# Substitutions in a Minibinder Against a DUF3558 Protein

The target is a DUF3558 domain-containing protein from Nocardia asteroides.

Target sequence: MRAWRAAVLAVTMVGVAGGCSDPEPVQTAPTSSGTTVATTSADPSAGLWDPCTLPDSAISAAGLNTSTKEKDVAGVAFEGWKVCGWQDSGKTYTLTAASTTHTLADARARTDYTSFAETTLGTHRALVSRPIGASHDLACYFSIEVGTGLVEFDVQNRASVKTAGDPCAEVQRLSEAFEPYLPSK

Starting binder sequence: MISLEKVKEALKRIIKRAAKEKGKEAVMEYESELEEFIDSYNIKSNPYEIVENLLEIKRRILQ

In silico complex, binder last:
């Protein structure tokens, strides 16, 4: 069994909603054809800060390679998330930056993370953590509370690089460098 | 609910890029692990965990 066992708690059940009955006629507000196209009132990503908007000058100054920028998860967008990634110029680690509608409480509840430490970044509450079952030097996650949920910065060292630094020191340095661009609390 | 179709699409793109960058044998090394991920994914999984797990898989396979 790999290190990540699904610890299932399935039981919230009743989800009933299973009926799906339908949301009801909420689309009645405006009306033209296409009007409901933006019924995206249900688009949980609409208010999230997009980390791909970090300026190339800030990315380059932080030691990341702007030509390695990649949006979302292999180009696939997920509702409630905006994701962007870069490799550092020395090819020793990858940074992933993500905005999500999930909360610090959700991050603290992850059973596949460990070494939680509460901290702050500027005026934001924040949480540092590492993956369970990995070497201490593999990765470090910095989850930062913002008004729409979290912004997370994740540094993962390349396994083939023996001289990679401490990923928690690196993720903290990058989070501090990008803090001026984060959305407000 | 996170769409299973989007999860499969993301995995397909990760696998395609890994085959291009590291060769087919590298992808075959991960095949059973990817099948276990999809099997354990089941629509009852927590959406926060699903996206984070996809990012972790992407980082592990593509480094």
């Amino acid at each position: 069994m790999r290190a990540w066992r699904a610890a299932v708690l399935a039981v919230t059940m009743v989800g009933v909603a299973g009926g799906c009955s339908d949301p009801e006629p909420v689309q009645t507000a405006p009306t033209s054809s296409g009007t409901t196209v933006a019924t995206t009132s249900a688009d949980p990503s609409a208010g999230l800060w997009d980390p791909c908007t970090l300026p190339d000058s800030a990315i380059s100054a932080a030691g990341l390679n702007t030509s390695t920028k990649e949006k979302d998860v292999a180009g696939v967008a997920f509702e409630g998330w905006k994701v962007c990634g870069w490799q550092d110029s020395g090819k020793t680690y990858t940074l992933t930056a993500a905005s999500t509608t999930h909360t610090l409480a959700d991050a603290r509840a992850r059973t596949d993370y460990t070494s939680f430490a509460e901290t702050t970044l500027g005026t934001h509450r924040a949480l540092v953590s590492r993956p369970i079952g990995a070497s201490h030097d593999l990765a470090c996650y910095f989850s930062i509370e913002v008004g729409t949920g979290l912004v997370e910065f994740d540094v993962q060292n390349r396994a083939s690089v023996k001289t990679a630094g401490d990923p928690c020191a690196e993720v903290q340095r990058l989070s501090e460098a990008f803090e001026p661009y984060l959305p407000s609390k | 609910m996170i769409s299973l179709e989007k999860v499969k699409e993301a995995l397909k793109r990760i696998i395609k890029r890994a085959a291009k960058e590291k060769g087919k044998e590298a992808v075959m090394e991960y095949e059973s692990e990817l099948e276990e991920f999809i099997d354990s994914y089941n629509i009852k999984s927590n959406p926060y965990e699903i996206v984070e797990n996809l990012l972790e898989i992407k980082r592990r396979i593509l480094q």

Every structure and effect described here comes from computational prediction, not from measurement.

## Design 1

Bearing the Leu54 to Pro substitution, the binder was predicted to bind much less strongly. Leu54, in helix 3, had packed against the target's Val73 and Phe78, and the variant could not be placed reliably. Proline lacks a backbone NH, so it probably disrupted the helix while also removing a hydrophobic contact. The starting design remained the current lead.

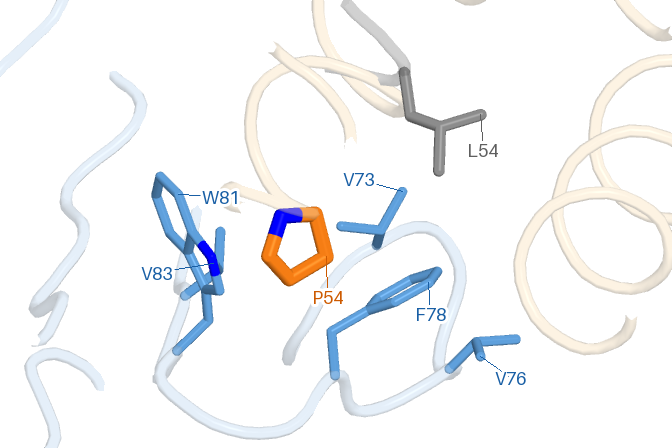
Leu54 to Pro, overlaid on the earlier pose near target Val73 and Phe78, with the old side chain gray, the new one orange and target residues blue. Throughout, dashed lines are the polar contacts of just the one model drawn; only those that persist from model to model count as bonds in the text.

## Design 2

With Ala10 to Met, Arg13 to Ser and Glu52 to Tyr applied, predicted binding was greatly reduced. In helix 1, Ala10 had rested against target Val76 and Phe78, while Arg13 hydrogen-bonded to the backbone of target Ala74 and Gly75. Glu52, in helix 3, had hydrogen-bonded to target Tyr113. Methionine may have crowded a snug site, but no dependable pose emerged to test that idea. All three were dropped.

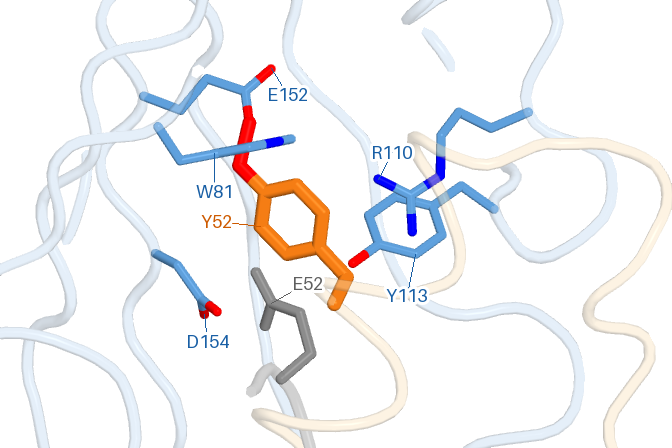
Glu52 to Tyr beside target Trp81, Arg110, Tyr113, Glu152 and Asp154.

## Design 3

Phe37 to Ile seemed not to matter for predicted binding, and the current lead stayed. Phe37, in helix 2, had touched target Trp4, whereas isoleucine found no lasting partner. That aromatic contact was apparently dispensable.

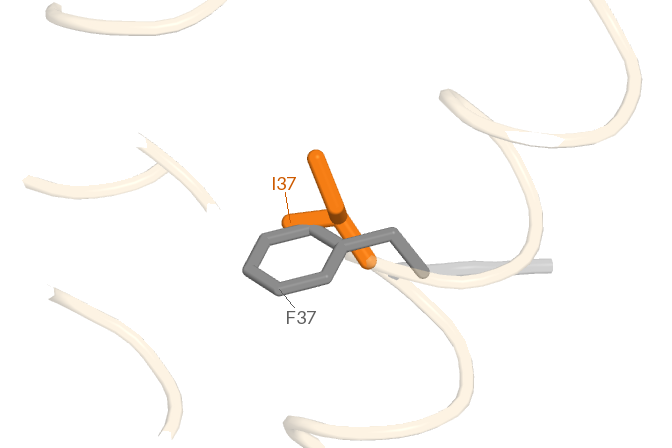
Phe37 to Ile, with the old binder overlaid on the new pose and no target residue near enough to draw.

## Design 4

Carrying Arg13 to Tyr, Arg17 to Leu and Arg60 to Val, the binder was expected to bind less strongly and was set aside. Its placement was uncertain. The substitutions removed Arg13's bonds to the target backbone and Arg17's salt bridge with target Glu70; Arg60 had only grazed target Gln156. Losing positive charge from helix 1 was a plausible cause, though not an isolated one.

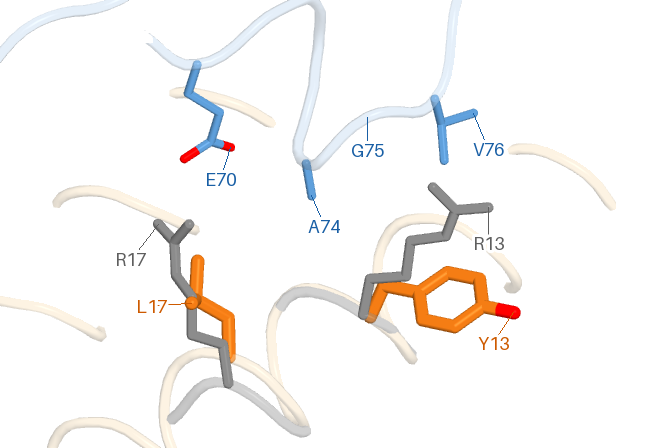
Arg13 to Tyr and Arg17 to Leu, overlaid on the earlier pose near target Glu70, Ala74, Gly75 and Val76.

## Design 5

With Arg13 to Glu, Glu33 to Arg, Phe37 to Tyr and Arg60 to Trp applied, predicted binding was maintained. In a shifted pose, Glu13 still touched target Val76 but lacked arginine's hydrogen bonds, and Tyr37 had no steady contact. Arg33 reached target Val11, while Trp60 packed against target Val8, Leu9, Leu138 and Ala159. Either the gains offset the losses, or Arg13's bonds mattered little. The current lead stayed.

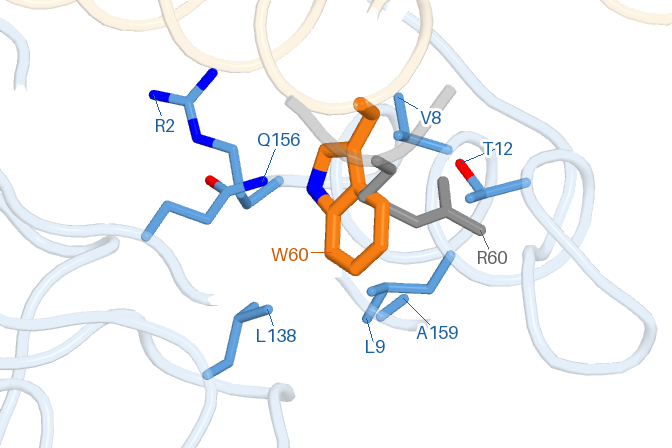
Arg60 to Trp among target Val8, Leu9, Leu138 and Ala159.

## Design 6

Together, Lys6 to Arg, Val51 to Ile, Leu55 to Pro and Gln63 to Leu seemed to hurt predicted binding badly and were discarded. No reliable pose was found. Lys6 and Val51 had both packed on target Phe78, Leu55 had covered target Val73, Val83 and Thr96, and the terminal Gln63 had made only glancing contacts. A proline within helix 3 was again the likeliest culprit.

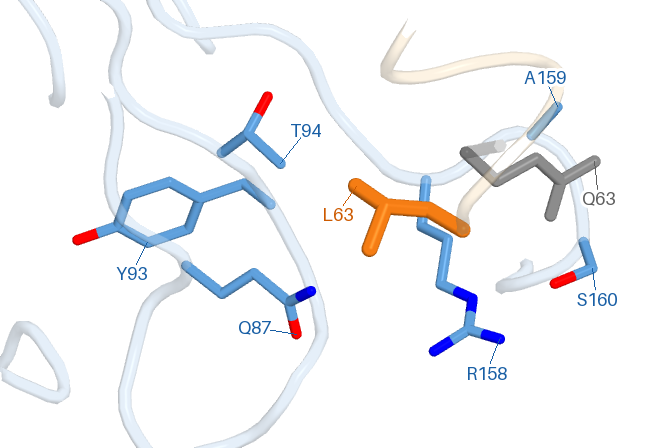
Gln63 to Leu near target Thr94, Arg158, Ala159 and Ser160.

## Design 7

Bearing Pro47 to Ser, the binder was predicted to bind more strongly and became the current lead. Proline, at the start of helix 3, had only brushed target Trp81 and His102; serine hydrogen-bonded to both. Its small hydroxyl-bearing side chain probably suited the nitrogen-containing rings of these residues. The binder's Tyr48 also gained packing against target Leu150, while its Glu52 lost contact with Trp81.

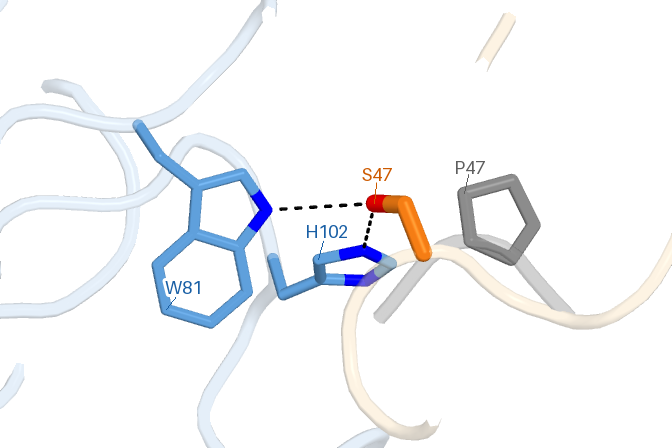
Pro47 to Ser beside target Trp81 and His102.

## Design 8

With Tyr48 to Arg, Glu49 to Lys and Leu54 to Ile applied, predicted binding fell sharply, so none was kept. Tyr48 had nestled among target Trp81, His102, Asp106, Ala107, Arg110 and Leu150, hydrogen-bonding to target Glu152. Arg48 formed a salt bridge with Glu152 but packed less extensively and brought positive charge close to Arg110. Lys49 lay against Arg110 too, while Ile54 packed on target Val73 and Phe78. The pose shifted, and the binder's Ser47 lost its bond to Trp81. Poorer packing and charge repulsion probably outweighed the salt bridge.

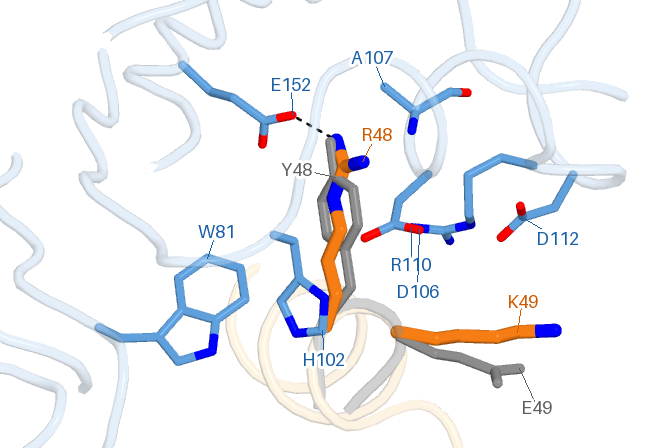
Tyr48 to Arg and Glu49 to Lys near target Trp81, His102, Arg110 and Glu152.

## Design 9

Glu52 to Lys seemed to make little difference to predicted binding and was not adopted. Glutamate had sat near the target's similarly charged Glu152 and Asp154; lysine formed salt bridges with both and packed on target Trp81. However, the pose moved and the binder's Tyr48 lost contact with target Leu150, possibly cancelling the benefit.

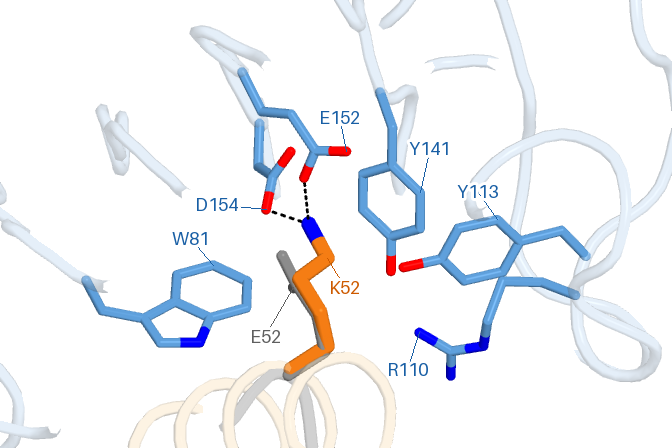
Glu52 to Lys near target Trp81, Glu152 and Asp154.

## Design 10

Carrying Ser32 to Lys, Phe37 to Ile, Ser40 to Trp and Glu49 to Met, the binder was expected to bind more strongly and became the current lead. None of the three new helix 2 residues touched the target consistently, and Ile37 had been neutral alone. Met49 kept glutamate's packing on target Arg110 and also reached target Asp112. An uncharged, flexible side chain may have suited these oppositely charged neighbours, although its contribution was not isolated.

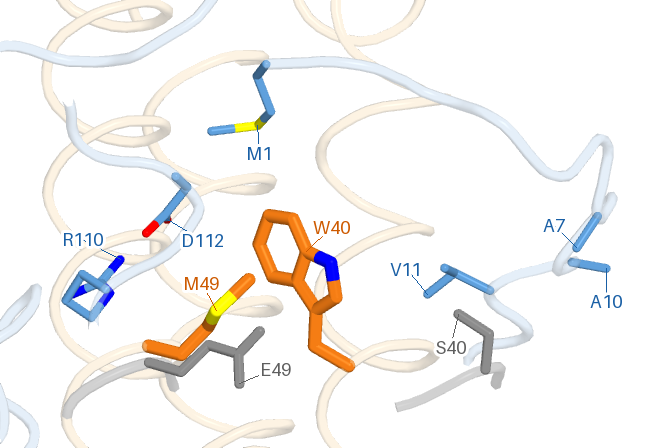
Glu49 to Met and Ser40 to Trp, with target Ala7, Ala10, Val11, Arg110 and Asp112.

## Design 11

With Glu9 to Leu, Tyr48 to Leu, Leu54 to Phe and Lys58 to Met applied, predicted binding was greatly reduced, and the design was dropped. It had no trustworthy pose. Glu9 had touched target Val76, and Lys58 had formed a salt bridge with target Glu70. Leu48 could not reproduce tyrosine's side-chain bond to target Glu152, while Phe54 may have crowded target Val73 and Phe78. Any of these could have contributed.

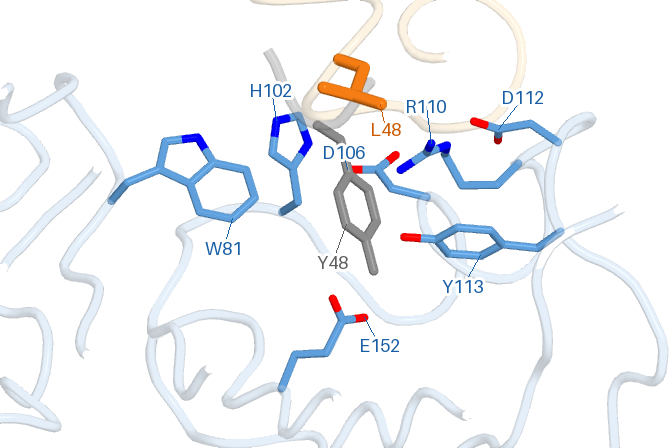
Tyr48 to Leu, overlaid on the earlier pose near target Trp81, His102, Arg110 and Glu152.

## Design 12

The combination of Ala19 to Leu, Ile43 to Lys and Gln63 to Asn seemed to help predicted binding and became the current lead. Positions 19 and 43 had no steady target contact before or after. The shorter Asn63 retained packing and a backbone hydrogen bond with target Arg158 but lost glutamine's bond to target Thr94. The pose shifted, and the contacts did not explain the gain.

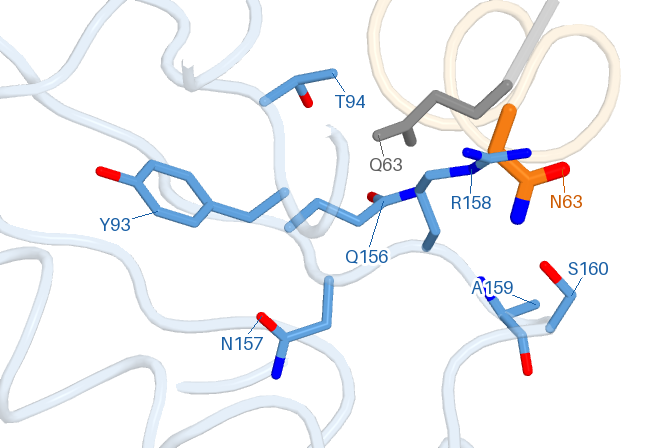
Gln63 to Asn near target Thr94 and Arg158.

## Design 13

Bearing Glu9 to Gly, Glu31 to Tyr, Asn46 to Ser and Glu56 to Asp, the binder was predicted to bind about as strongly, and the current lead stayed. Gly9 and Ser46 only skimmed target Val76 and His102, respectively, where their predecessors had packed. Tyr31 lost glutamate's contact with target Trp4, while Asp56 gained a hydrogen bond to target Tyr141. These contacts were probably minor or offset one another.

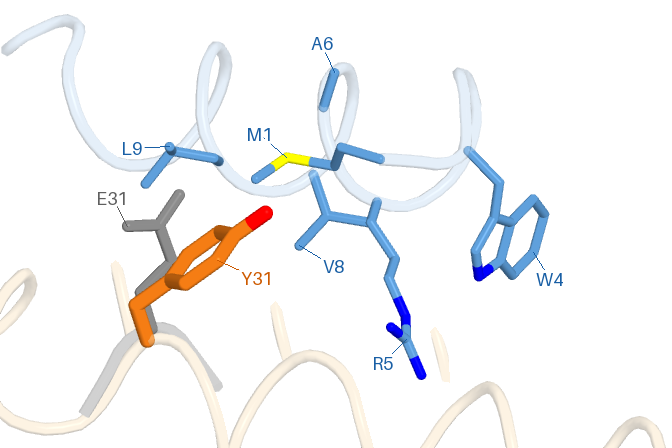
Glu31 to Tyr near target Trp4, Arg5 and Ala6.

## Design 14

With Asn53 to Ile applied, predicted binding was reduced, so asparagine was kept. Its amide, on helix 3, had hydrogen-bonded to target Asp112, which isoleucine's hydrocarbon side chain could not do. The binder's Ser47, Met49 and Leu54 also lost contacts with target Trp81, Asp112 and Val73, respectively. Asn53 therefore appeared to help seat the whole helix.

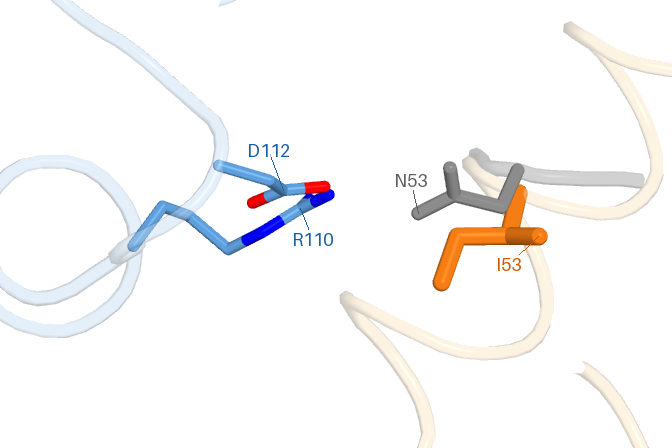
Asn53 to Ile near target Arg110 and Asp112.

## Design 15

Ile2 to Val, Glu36 to Asp and Glu52 to Lys together seemed not to matter for predicted binding and were not retained. Val2 preserved packing on target Phe78, and position 36 stayed out of contact. Lys52 again paired with target Glu152 and Asp154, and the binder's Arg59 also bridged to Asp154. As in design 9, better charge pairing coincided with the binder's Tyr48 losing target Leu150.

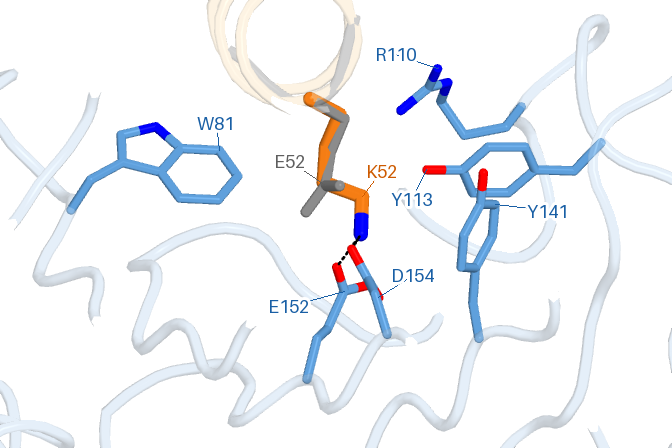
Glu52 to Lys beside target Trp81, Glu152 and Asp154.

## Design 16

Carrying Ile15 to Phe, Glu52 to His and Asn63 to Asp, the binder was expected to bind less strongly and was set aside. Position 15 stayed out of contact. His52 hydrogen-bonded to target Tyr113 and Glu152, while Asp63 added a salt bridge to target Arg158 and hydrogen bonds to target Ala159 and Ser160. But the pose shifted: the binder's Met49 and Asn53 left target Asp112, and its Tyr48 left target Leu150. Those losses may have outweighed the new bonds.

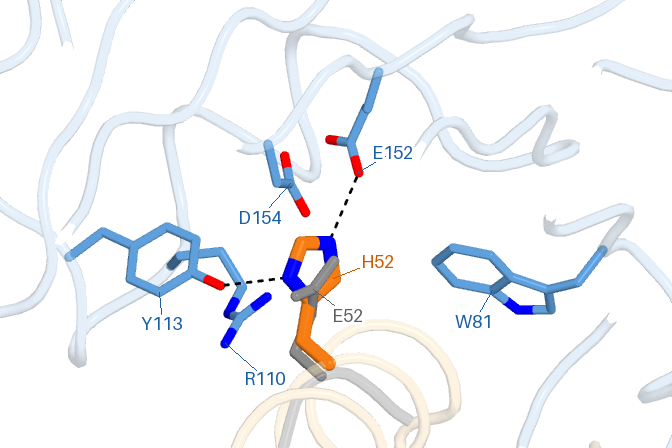
Glu52 to His near target Tyr113, Glu152 and Asp154, with the old binder overlaid on the new pose.

## What the predictions favor

Design 12 was the best overall, with a confidently modelled interface and much stronger predicted binding than the start. It accumulated the substitutions of designs 7, 10 and 12.

Final binder sequence: MISLEKVKEALKRIIKRALKEKGKEAVMEYEKELEEIIDWYNKKSNSYMIVENLLEIKRRILN

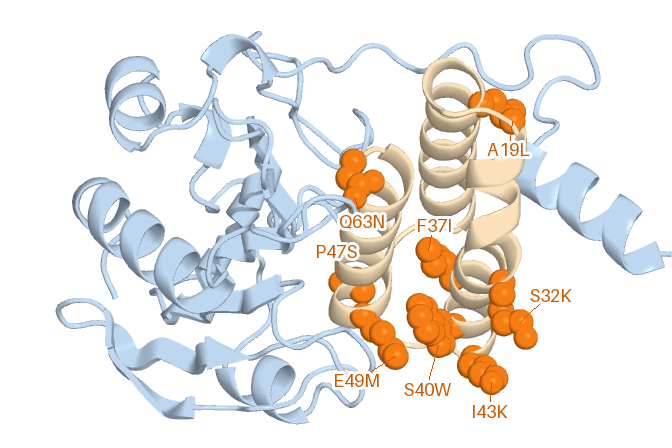
The final complex, with the target pale blue, the binder pale orange and side chains differing from the start as orange spheres.

The predictions favored an intact helix 3, with binder Val51, Leu54 and Leu55 providing hydrophobic cover for target Val73, Phe78, Trp81 and Val83. Single substitutions supported a small polar serine at binder position 47, facing target Trp81 and His102, and a hydrogen-bonding asparagine at 53, facing target Asp112. Evidence from combined substitutions favored tyrosine at 48, reaching target Glu152, and methionine at 49.

The best design also kept helix 1 against target Val76 and Phe78, with a small alanine at binder position 10, and placed the binder's positive Arg17 and Lys58 beside target Glu70. None of these was tested alone.

The predictions argued against proline in the middle of helix 3 and, less directly, against positive charge near target Arg110. Extra salt bridges or hydrogen bonds at binder position 52 brought no net predicted gain when the surrounding packing loosened.